Redesigning a nanobody against dihydroneopterin aldolase

The target is dihydroneopterin aldolase from Streptomyces coelicolor: MDRVALRGLKARGHHGVFPKEREDGQTFLVDIVLGLDTRPAAADDDLAKTVHYGIVAEEVVAVVEGEPVNLVETLAERIAQVCLKHEGVEEVEVCVHKPDAPITVPFDDVTVTIIRSRV

The starting nanobody, numbered sequentially and not by an antibody scheme, is: QLQLVESGGGLVQAGGSLRLSCTASGRMFIGGWFRQGPGKEREFVARILVVAAITYYADSVKGRFTISRDNAKNTLYLQMNSLKSEDTAVYYCAARDLGGLRGSEDFYSWGKGTRVTVSS

Computed backbone of the complex, before any changes:
Amino acid sequence: MDRVALRGLKARGHHGVFPKEREDGQTFLVDIVLGLDTRPAAADDDLAKTVHYGIVAEEVVAVVEGEPVNLVETLAERIAQVCLKHEGVEEVEVCVHKPDAPITVPFDDVTVTIIRSRV
Amino acid sequence: QLQLVESGGGLVQAGGSLRLSCTASGRMFIGGWFRQGPGKEREFVARILVVAAITYYADSVKGRFTISRDNAKNTLYLQMNSLKSEDTAVYYCAARDLGGLRGSEDFYSWGKGTRVTVSS
Repeated sequence: MDRVALRGLKARGHHGVFPKEREDGQTFLVDIVLGLDTRPAAADDDLAKTVHYGIVAEEVVAVVEGEPVNLVETLAERIAQVCLKHEGVEEVEVCVHKPDAPITVPFDDVTVTIIRSRV
Repeated sequence: QLQLVESGGGLVQAGGSLRLSCTASGRMFIGGWFRQGPGKEREFVARILVVAAITYYADSVKGRFTISRDNAKNTLYLQMNSLKSEDTAVYYCAARDLGGLRGSEDFYSWGKGTRVTVSS
């Protein structure tokens, strides 16, 4: 299955369980890998036969900036469902990064990665 | 380029409701409503990311107006409730078509507008 990837989508969101996270927000990064067949679009050089990754990017940013949720797992799920609404997308991998997570020890990043398929 | 045709404008009393429609000649990916009041610049009212149905509203209309779409009919709607005299304007439908997505940043097609008059 061919893949179209969006790496490092940045947006500010208020997701988390702590009051400061809800009040102040933090930066999230999102990586998306869309599974589809690119051959029909490539054969005809036809935008109508492929996924519009610019639109997907706008939608993913909108989800991160939107209504807060408690869990990064929930955020990732919502992002996956948005991506799967795009015609031709059969599978999506979503990685949500929370590098400013309120953890008391030194770390580089916190991520949740999920894989979802069209039902 | 998409052709957009608005309908549903008219005269309505303050506190009333009105539903605008905008039918497009083809598939829309981003749709929106803008308005221009007497002597004012055109202003944003509402926008929708059509595939995911994610919506945005100007603060002045939030809670009163609802943007929606019918993808099978290539139609946008603007349900306007609790209308105020300040909502009097020509309302324009706008949409970004497929041709503008992969090489253009802010490429919109525009309708001719439909007039909404709110009497007190």

All structures and binding changes here are computed predictions, not laboratory measurements.

Problem 1. What is the verdict on the binder replacements R27H and A52K?

Solution. Unfavourable, with weaker predicted binding. In the starting binder, Arg27 of the first binding loop (CDR1) forms a salt bridge with target Glu87, while Ala52 of CDR2 nestles against target Glu59 and Val82. The variant has no reliable placement. Histidine may weaken the charge pairing, and lysine may be too long. The start remains the running best.

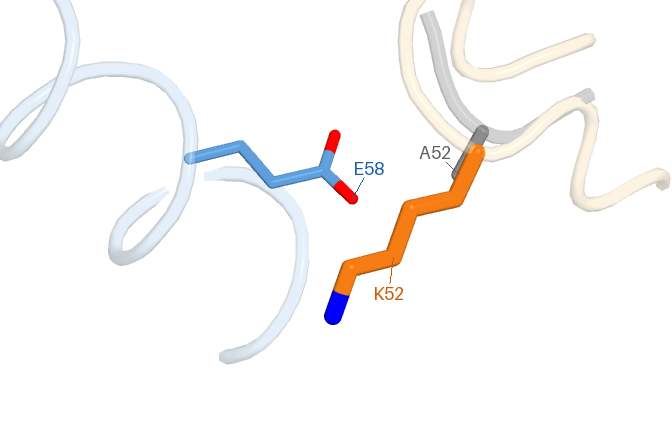
A52K near target Glu58, with the old binder laid onto the new pose, the old side chain gray, the new one orange and target residues blue. These views use one predicted model apiece and draw its polar contacts as dashes; a bond that most other predictions lack is treated as absent in the text.

Problem 2. Would the binder bind better or worse after L49R?

Solution. Worse, by prediction. Binder Leu49 lies against Glu58 and Glu59 on a target helix. Arginine might seem a natural partner for these acids, yet no convincing complex emerges, suggesting that this position needs nonpolar packing more than charge.

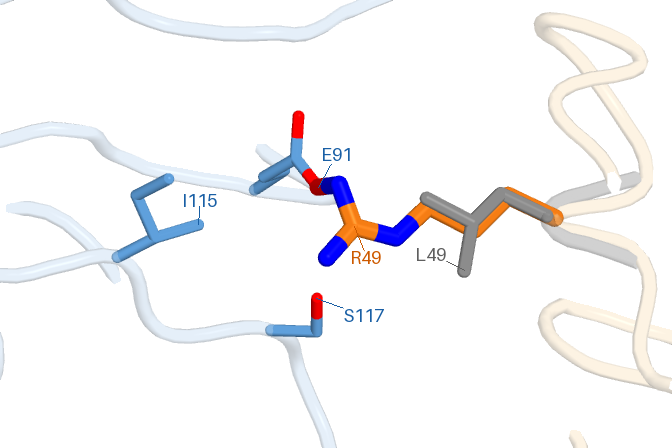
L49R with target Glu91, Ile115 and Ser117, the old binder overlaid on the new pose.

Problem 3. Do R96K, L98W and R102S, all in CDR3, loosen the binder's hold?

Solution. No, the predicted hold is about the same. Lys96 loses arginine's salt bridge to target Glu58, and Ser102 lets go of target Tyr53. Trp98 keeps target Leu47 but not Ala48 or His52. A new backbone hydrogen bond from binder Gly99 to target His52 may compensate. None of the replacements is kept.

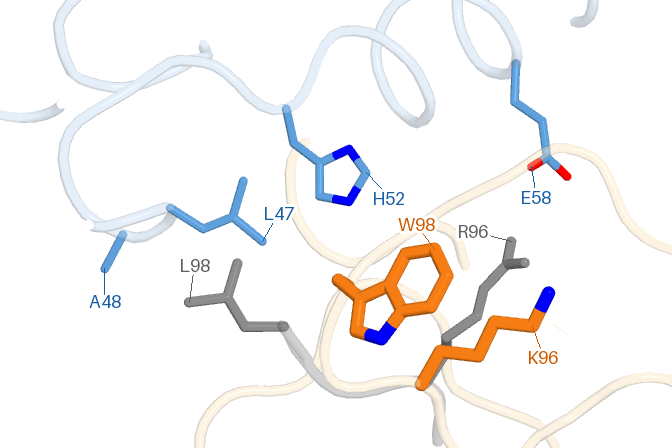
L98W and R96K with target Leu47, Ala48, His52 and Glu58.

Problem 4. Which verdict describes the binding consequence of I30W, V51E and R102Y?

Solution. Decline, as modelled. Binder Ile30 originally touches target Ile55, binder Val51 meets target Lys85 and His86, and binder Arg102 meets target Tyr53. The new arrangement is uncertain, so the effects of added bulk and added charge cannot be separated.

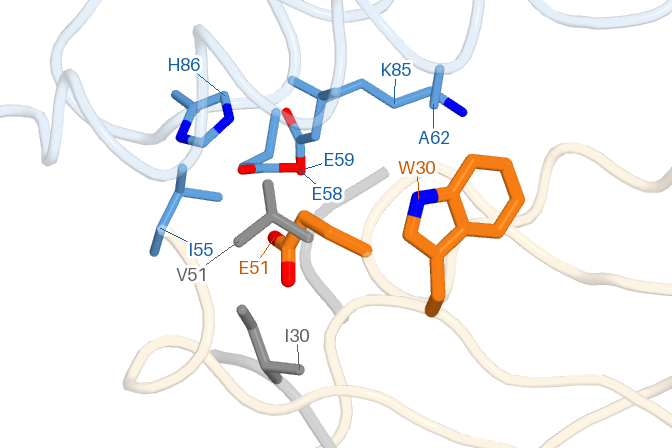
V51E and I30W with target Ile55, Glu58, Glu59, Ala62, Lys85 and His86.

Problem 5. Could V51T and A52S boost binding?

Solution. No, they are expected to reduce it. Both put hydroxyl groups where nonpolar side chains meet target Lys85, His86, Glu59 and Val82. Burying them may be costly here, though the variant's contacts are too uncertain to tell.

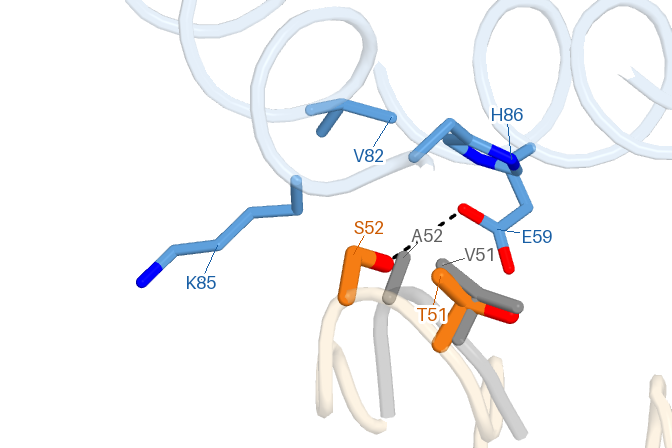
A52S and V51T with target Glu59, Val82, Lys85 and His86.

Problem 6. What is the verdict on I54H and R102A?

Solution. Unfavourable: predicted binding weakens. Binder Ile54 rests on target Glu59 and Ala62, where a polar ring may fit poorly, and alanine probably cannot reach target Tyr53 as Arg102 does. No dependable pose results.

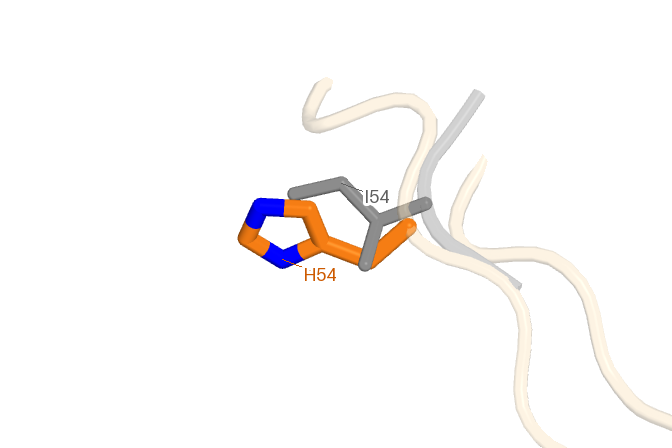
I54H, with the old binder overlaid on the new pose and no target residue close enough to draw.

Problem 7. Would binding be better or worse after L98Y and R102T?

Solution. Worse, the prediction suggests. Binder Leu98 and Arg102 together cover target Leu47, Ala48, His52 and Tyr53. A rigid ring and a short threonine may match that surface less well, but the variant cannot be placed with confidence.

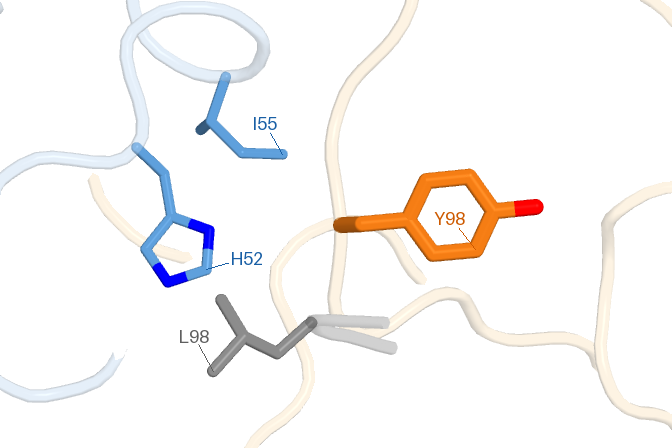
L98Y with target His52 and Ile55, the old binder overlaid on the new pose.

Problem 8. Do I30F and V51N reduce the binder's grip?

Solution. Yes, the computed grip is reduced. Phenylalanine enlarges the side chain facing target Ile55, and asparagine makes the one facing target Lys85 and His86 polar. Either could be responsible, as the new contacts are unresolved.

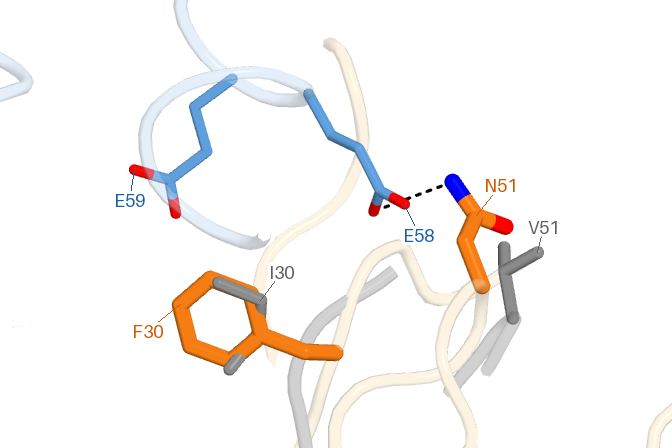
V51N and I30F with target Glu58 and Glu59, the old binder overlaid on the new pose.

Problem 9. What does A52S alone bring?

Solution. Decline, in predicted binding. Binder Ala52 fits against target Glu59 and Val82 and hydrogen-bonds to that glutamate through its backbone. With serine, the pose becomes doubtful. In this setting, the hydroxyl perhaps fails to repay the cost of shedding water.

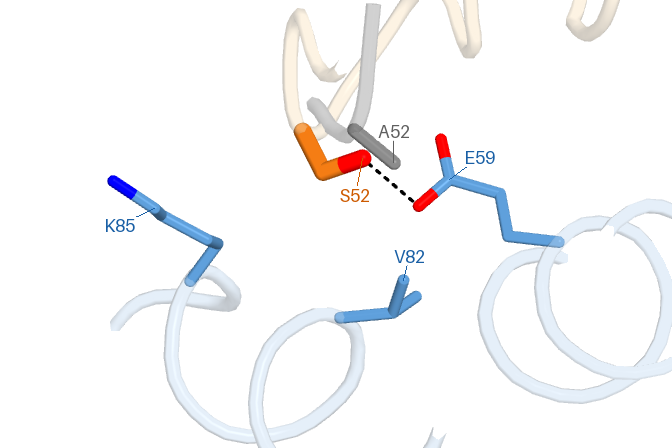
A52S with target Glu59, Val82 and Lys85.

Problem 10. Could L49F strengthen binding?

Solution. Yes, it is predicted to. Phe49 keeps leucine's contacts with target Glu58 and Glu59 and also reaches Ala62, so the broad ring plausibly covers the helix better. The binder shifts: its Leu101 gains target Leu47, its Ile54 leaves target Ala62, and its Arg47 loses a salt bridge to target Glu58. This becomes the running best.

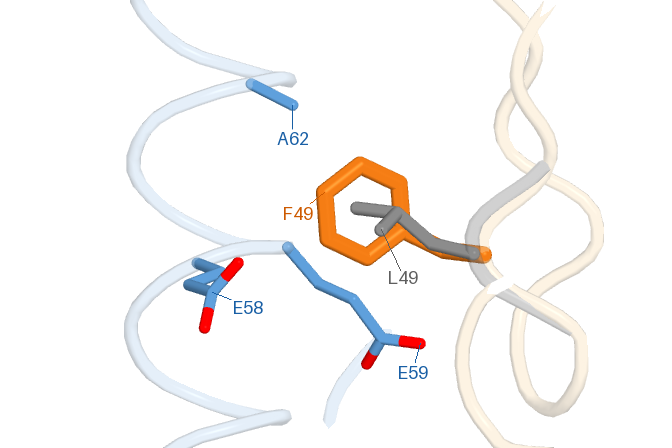
L49F with target Glu58, Glu59 and Ala62.

Problem 11. What is the verdict on V51T, A52S and L101Y?

Solution. Neutral, with similar predicted binding. Thr51 preserves valine's contacts, and Ser52 adds a hydrogen bond to target Glu59 while leaving Val82. Tyr101 gives up leucine's hold on target Leu47, His52 and Tyr53, but the backbones of binder Gly99 and Gly100 bond to target His52 and Glu58. Gains and losses seem to cancel, and the running best stands.

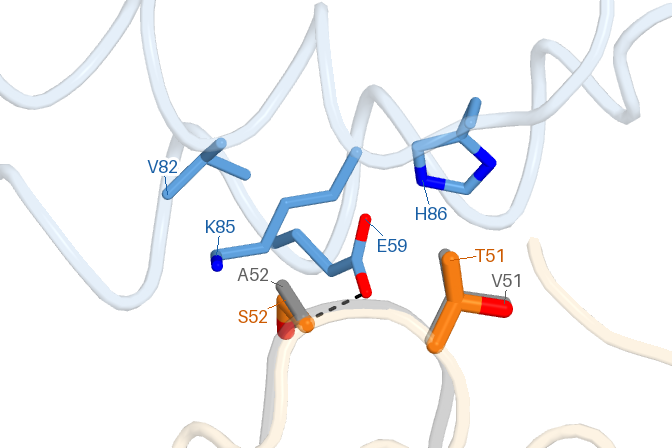
A52S and V51T with target Glu59, Val82, Lys85 and His86.

Problem 12. Would the binder do better or worse with F29Y, V51T and A53D?

Solution. Neither, as modelled binding is similar. Binder Phe29 touches target His52 and Ile55; in a shifted pose, Tyr29 hydrogen-bonds to the former and leaves the latter, perhaps an even trade. Thr51 again stands in for valine, and binder position 53 has no lasting contact before or after. Nothing is carried forward.

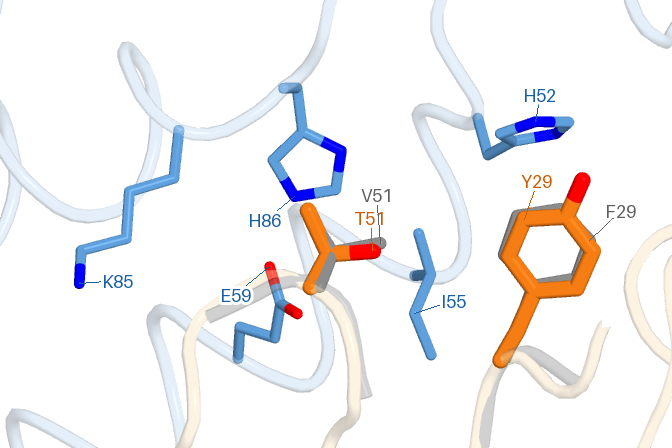
V51T and F29Y with target His52, Ile55, Glu59, Lys85 and His86.

Problem 13. Do I30M, A52S and L101Y weaken the hold on the target?

Solution. No, the predicted hold becomes firmer. Ser52 keeps alanine's contacts and adds hydrogen bonds to target Glu59 and, through the backbone, Lys85. Met30 leaves target Ile55 and only grazes Glu58, Tyr101 has no stable partner, and the backbone of binder Gly100 bonds to target Glu58. Serine hurts in round 9, so its value appears to depend on the surrounding residues. All three replacements join the running best, with no way to credit just one.

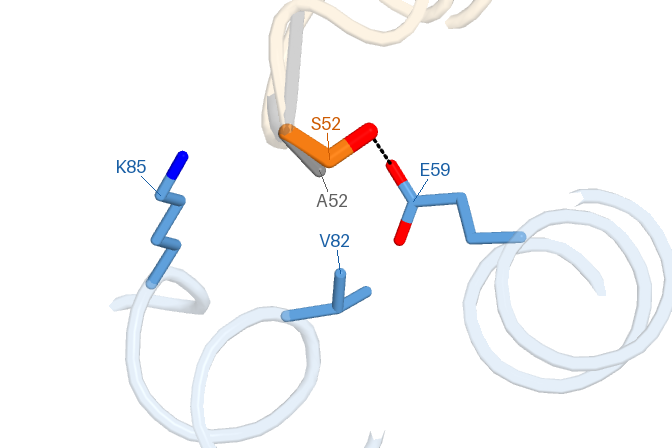
A52S with target Glu59, Val82 and Lys85.

Problem 14. Which verdict sums up the effect of V51K and G100H?

Solution. Decline, according to the prediction. Lys51 keeps target His86 but loses Lys85, possibly through repulsion between like charges. His100 lacks glycine's backbone bond to target Glu58, and binder Ser52 loses its backbone bond and packing with target Glu59.

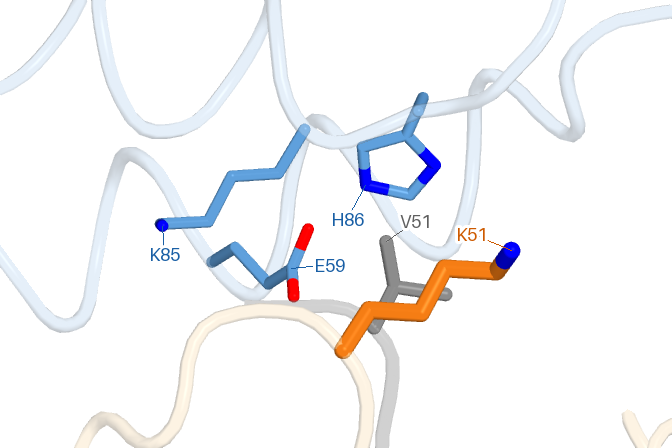
V51K with target Glu59, Lys85 and His86.

Problem 15. Could G99D and Y108D raise affinity?

Solution. Yes, computed binding improves. Binder Gly99 only brushes target Ile55 and Glu58, and neither Tyr108 nor the new aspartates engage the target steadily, so their own contacts do not explain the gain. Binder Tyr101, however, now settles on target His52, Gly54 and Ile55, which hints that CDR3 rearranges. Binder Phe29 loses target His52, and binder Gly100 its bond to target Glu58. Both replacements enter the running best.

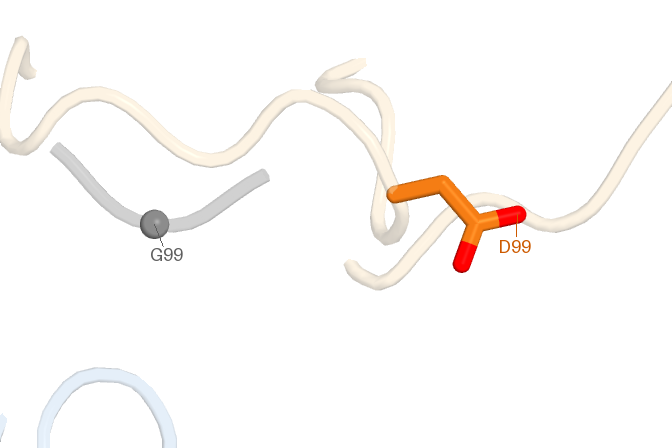
G99D, with the old binder overlaid on the new pose and no target residue close enough to draw.

Problem 16. What is the verdict on F49S, I54V and R96A?

Solution. Very unfavourable, with far weaker predicted binding. All three shrink side chains that grip target Glu58 or Glu59, and no trustworthy pose remains. Removing the ring and the salt bridge together probably leaves too little to hold the helix.

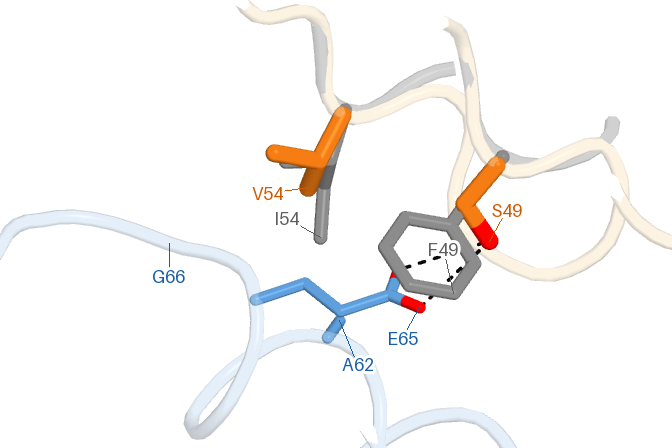
I54V and F49S with target Ala62, Glu65 and Gly66, the old binder overlaid on the new pose.

Problem 17. Would binding be better or worse after F49L, R96A and E105D?

Solution. Far worse, as modelled. Leu49 still meets target Glu58 and Glu59, but Ala96 cannot form the salt bridge to Glu58, and position 105 remains unengaged. Binder Arg27 and Arg47 regain their original salt bridges without rescuing the design, which suggests that the ring, Arg96 or both matter more.

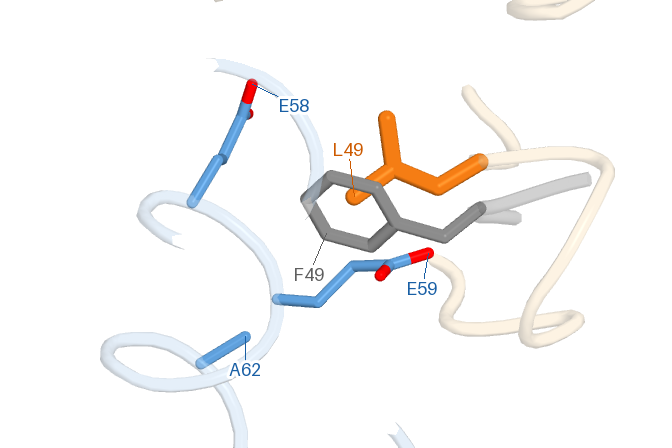
F49L with target Glu58, Glu59 and Ala62.

Problem 18. Do F49L and V51T reduce how well the binder holds on?

Solution. Yes, the predicted hold is greatly reduced. The packing against target Glu58, Glu59, Lys85 and His86 gives way to an uncertain placement, even with binder Arg96 present. Since Thr51 is tolerated alongside Phe49 in rounds 11 and 12, losing the ring is the likelier cause.

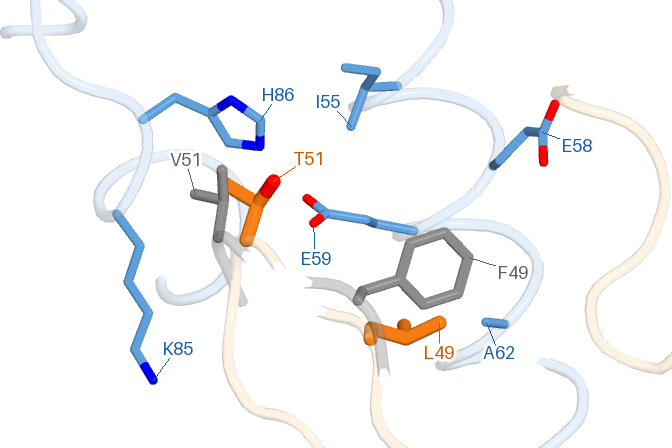
F49L and V51T with target Ile55, Glu58, Glu59, Ala62, Lys85 and His86.

Problem 19. Could S104G boost binding?

Solution. No, binding is expected to stay level. Binder Ser104 has no firm contact, and glycine merely skims target Glu58. Binder Tyr101 also gains packing on that glutamate, to no evident benefit, and the replacement is not kept.

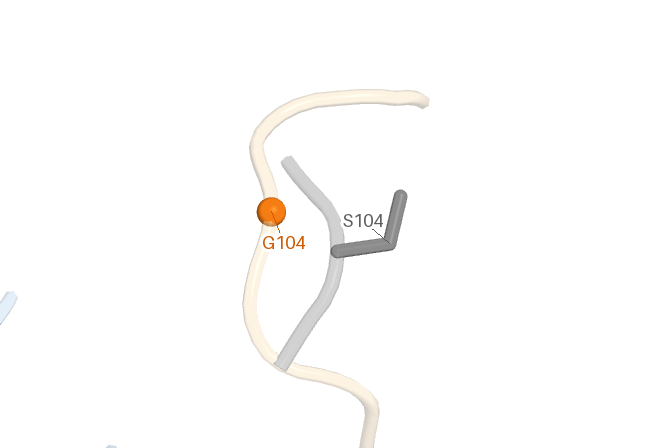
S104G, with no target residue close enough to draw.

The best design overall carries I30M, L49F, A52S, G99D, L101Y and Y108D. It has a confidently modelled interface and is predicted to bind far better than the start: QLQLVESGGGLVQAGGSLRLSCTASGRMFMGGWFRQGPGKEREFVARIFVVSAITYYADSVKGRFTISRDNAKNTLYLQMNSLKSEDTAVYYCAARDLDGYRGSEDFDSWGKGTRVTVSS

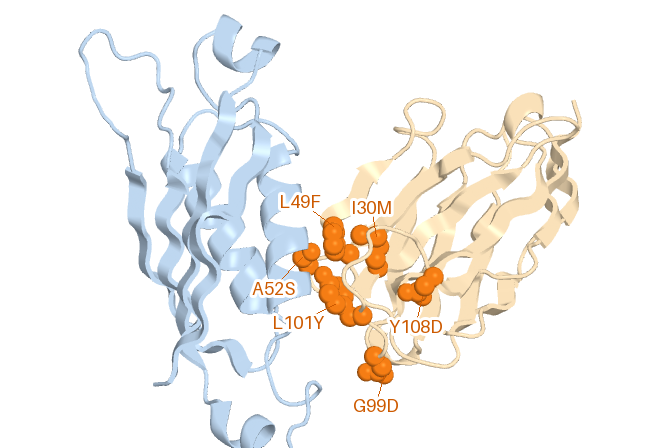
The whole final complex, with the target pale blue, the binder pale orange and side chains that differ from the start as orange spheres.

The predictions favour a binder that grips the target helix around Glu58 and Glu59. The clearest preference is for phenylalanine at binder position 49, supported by Ile54 against target Glu59 and Arg96 paired with target Glu58. Binder position 51 suits a compact side chain such as valine against target Lys85 and His86. Position 52 suits a small one, with serine adding hydrogen bonds in designs that also carry Phe49 and Tyr101. Aromatic residues complete the interface: binder Phe29 lies on target Ile55, while binder Tyr101, in the design with Asp99 and Asp108, covers target His52, Gly54 and Ile55 and hydrogen-bonds to Glu58.

The predictions argue against shrinking position 49 or placing arginine there simply because the target surface is acidic. Less certainly, since these changes come only in combinations, they also disfavour charged residues at binder positions 51 and 52, histidine at 54 and alanine at 96.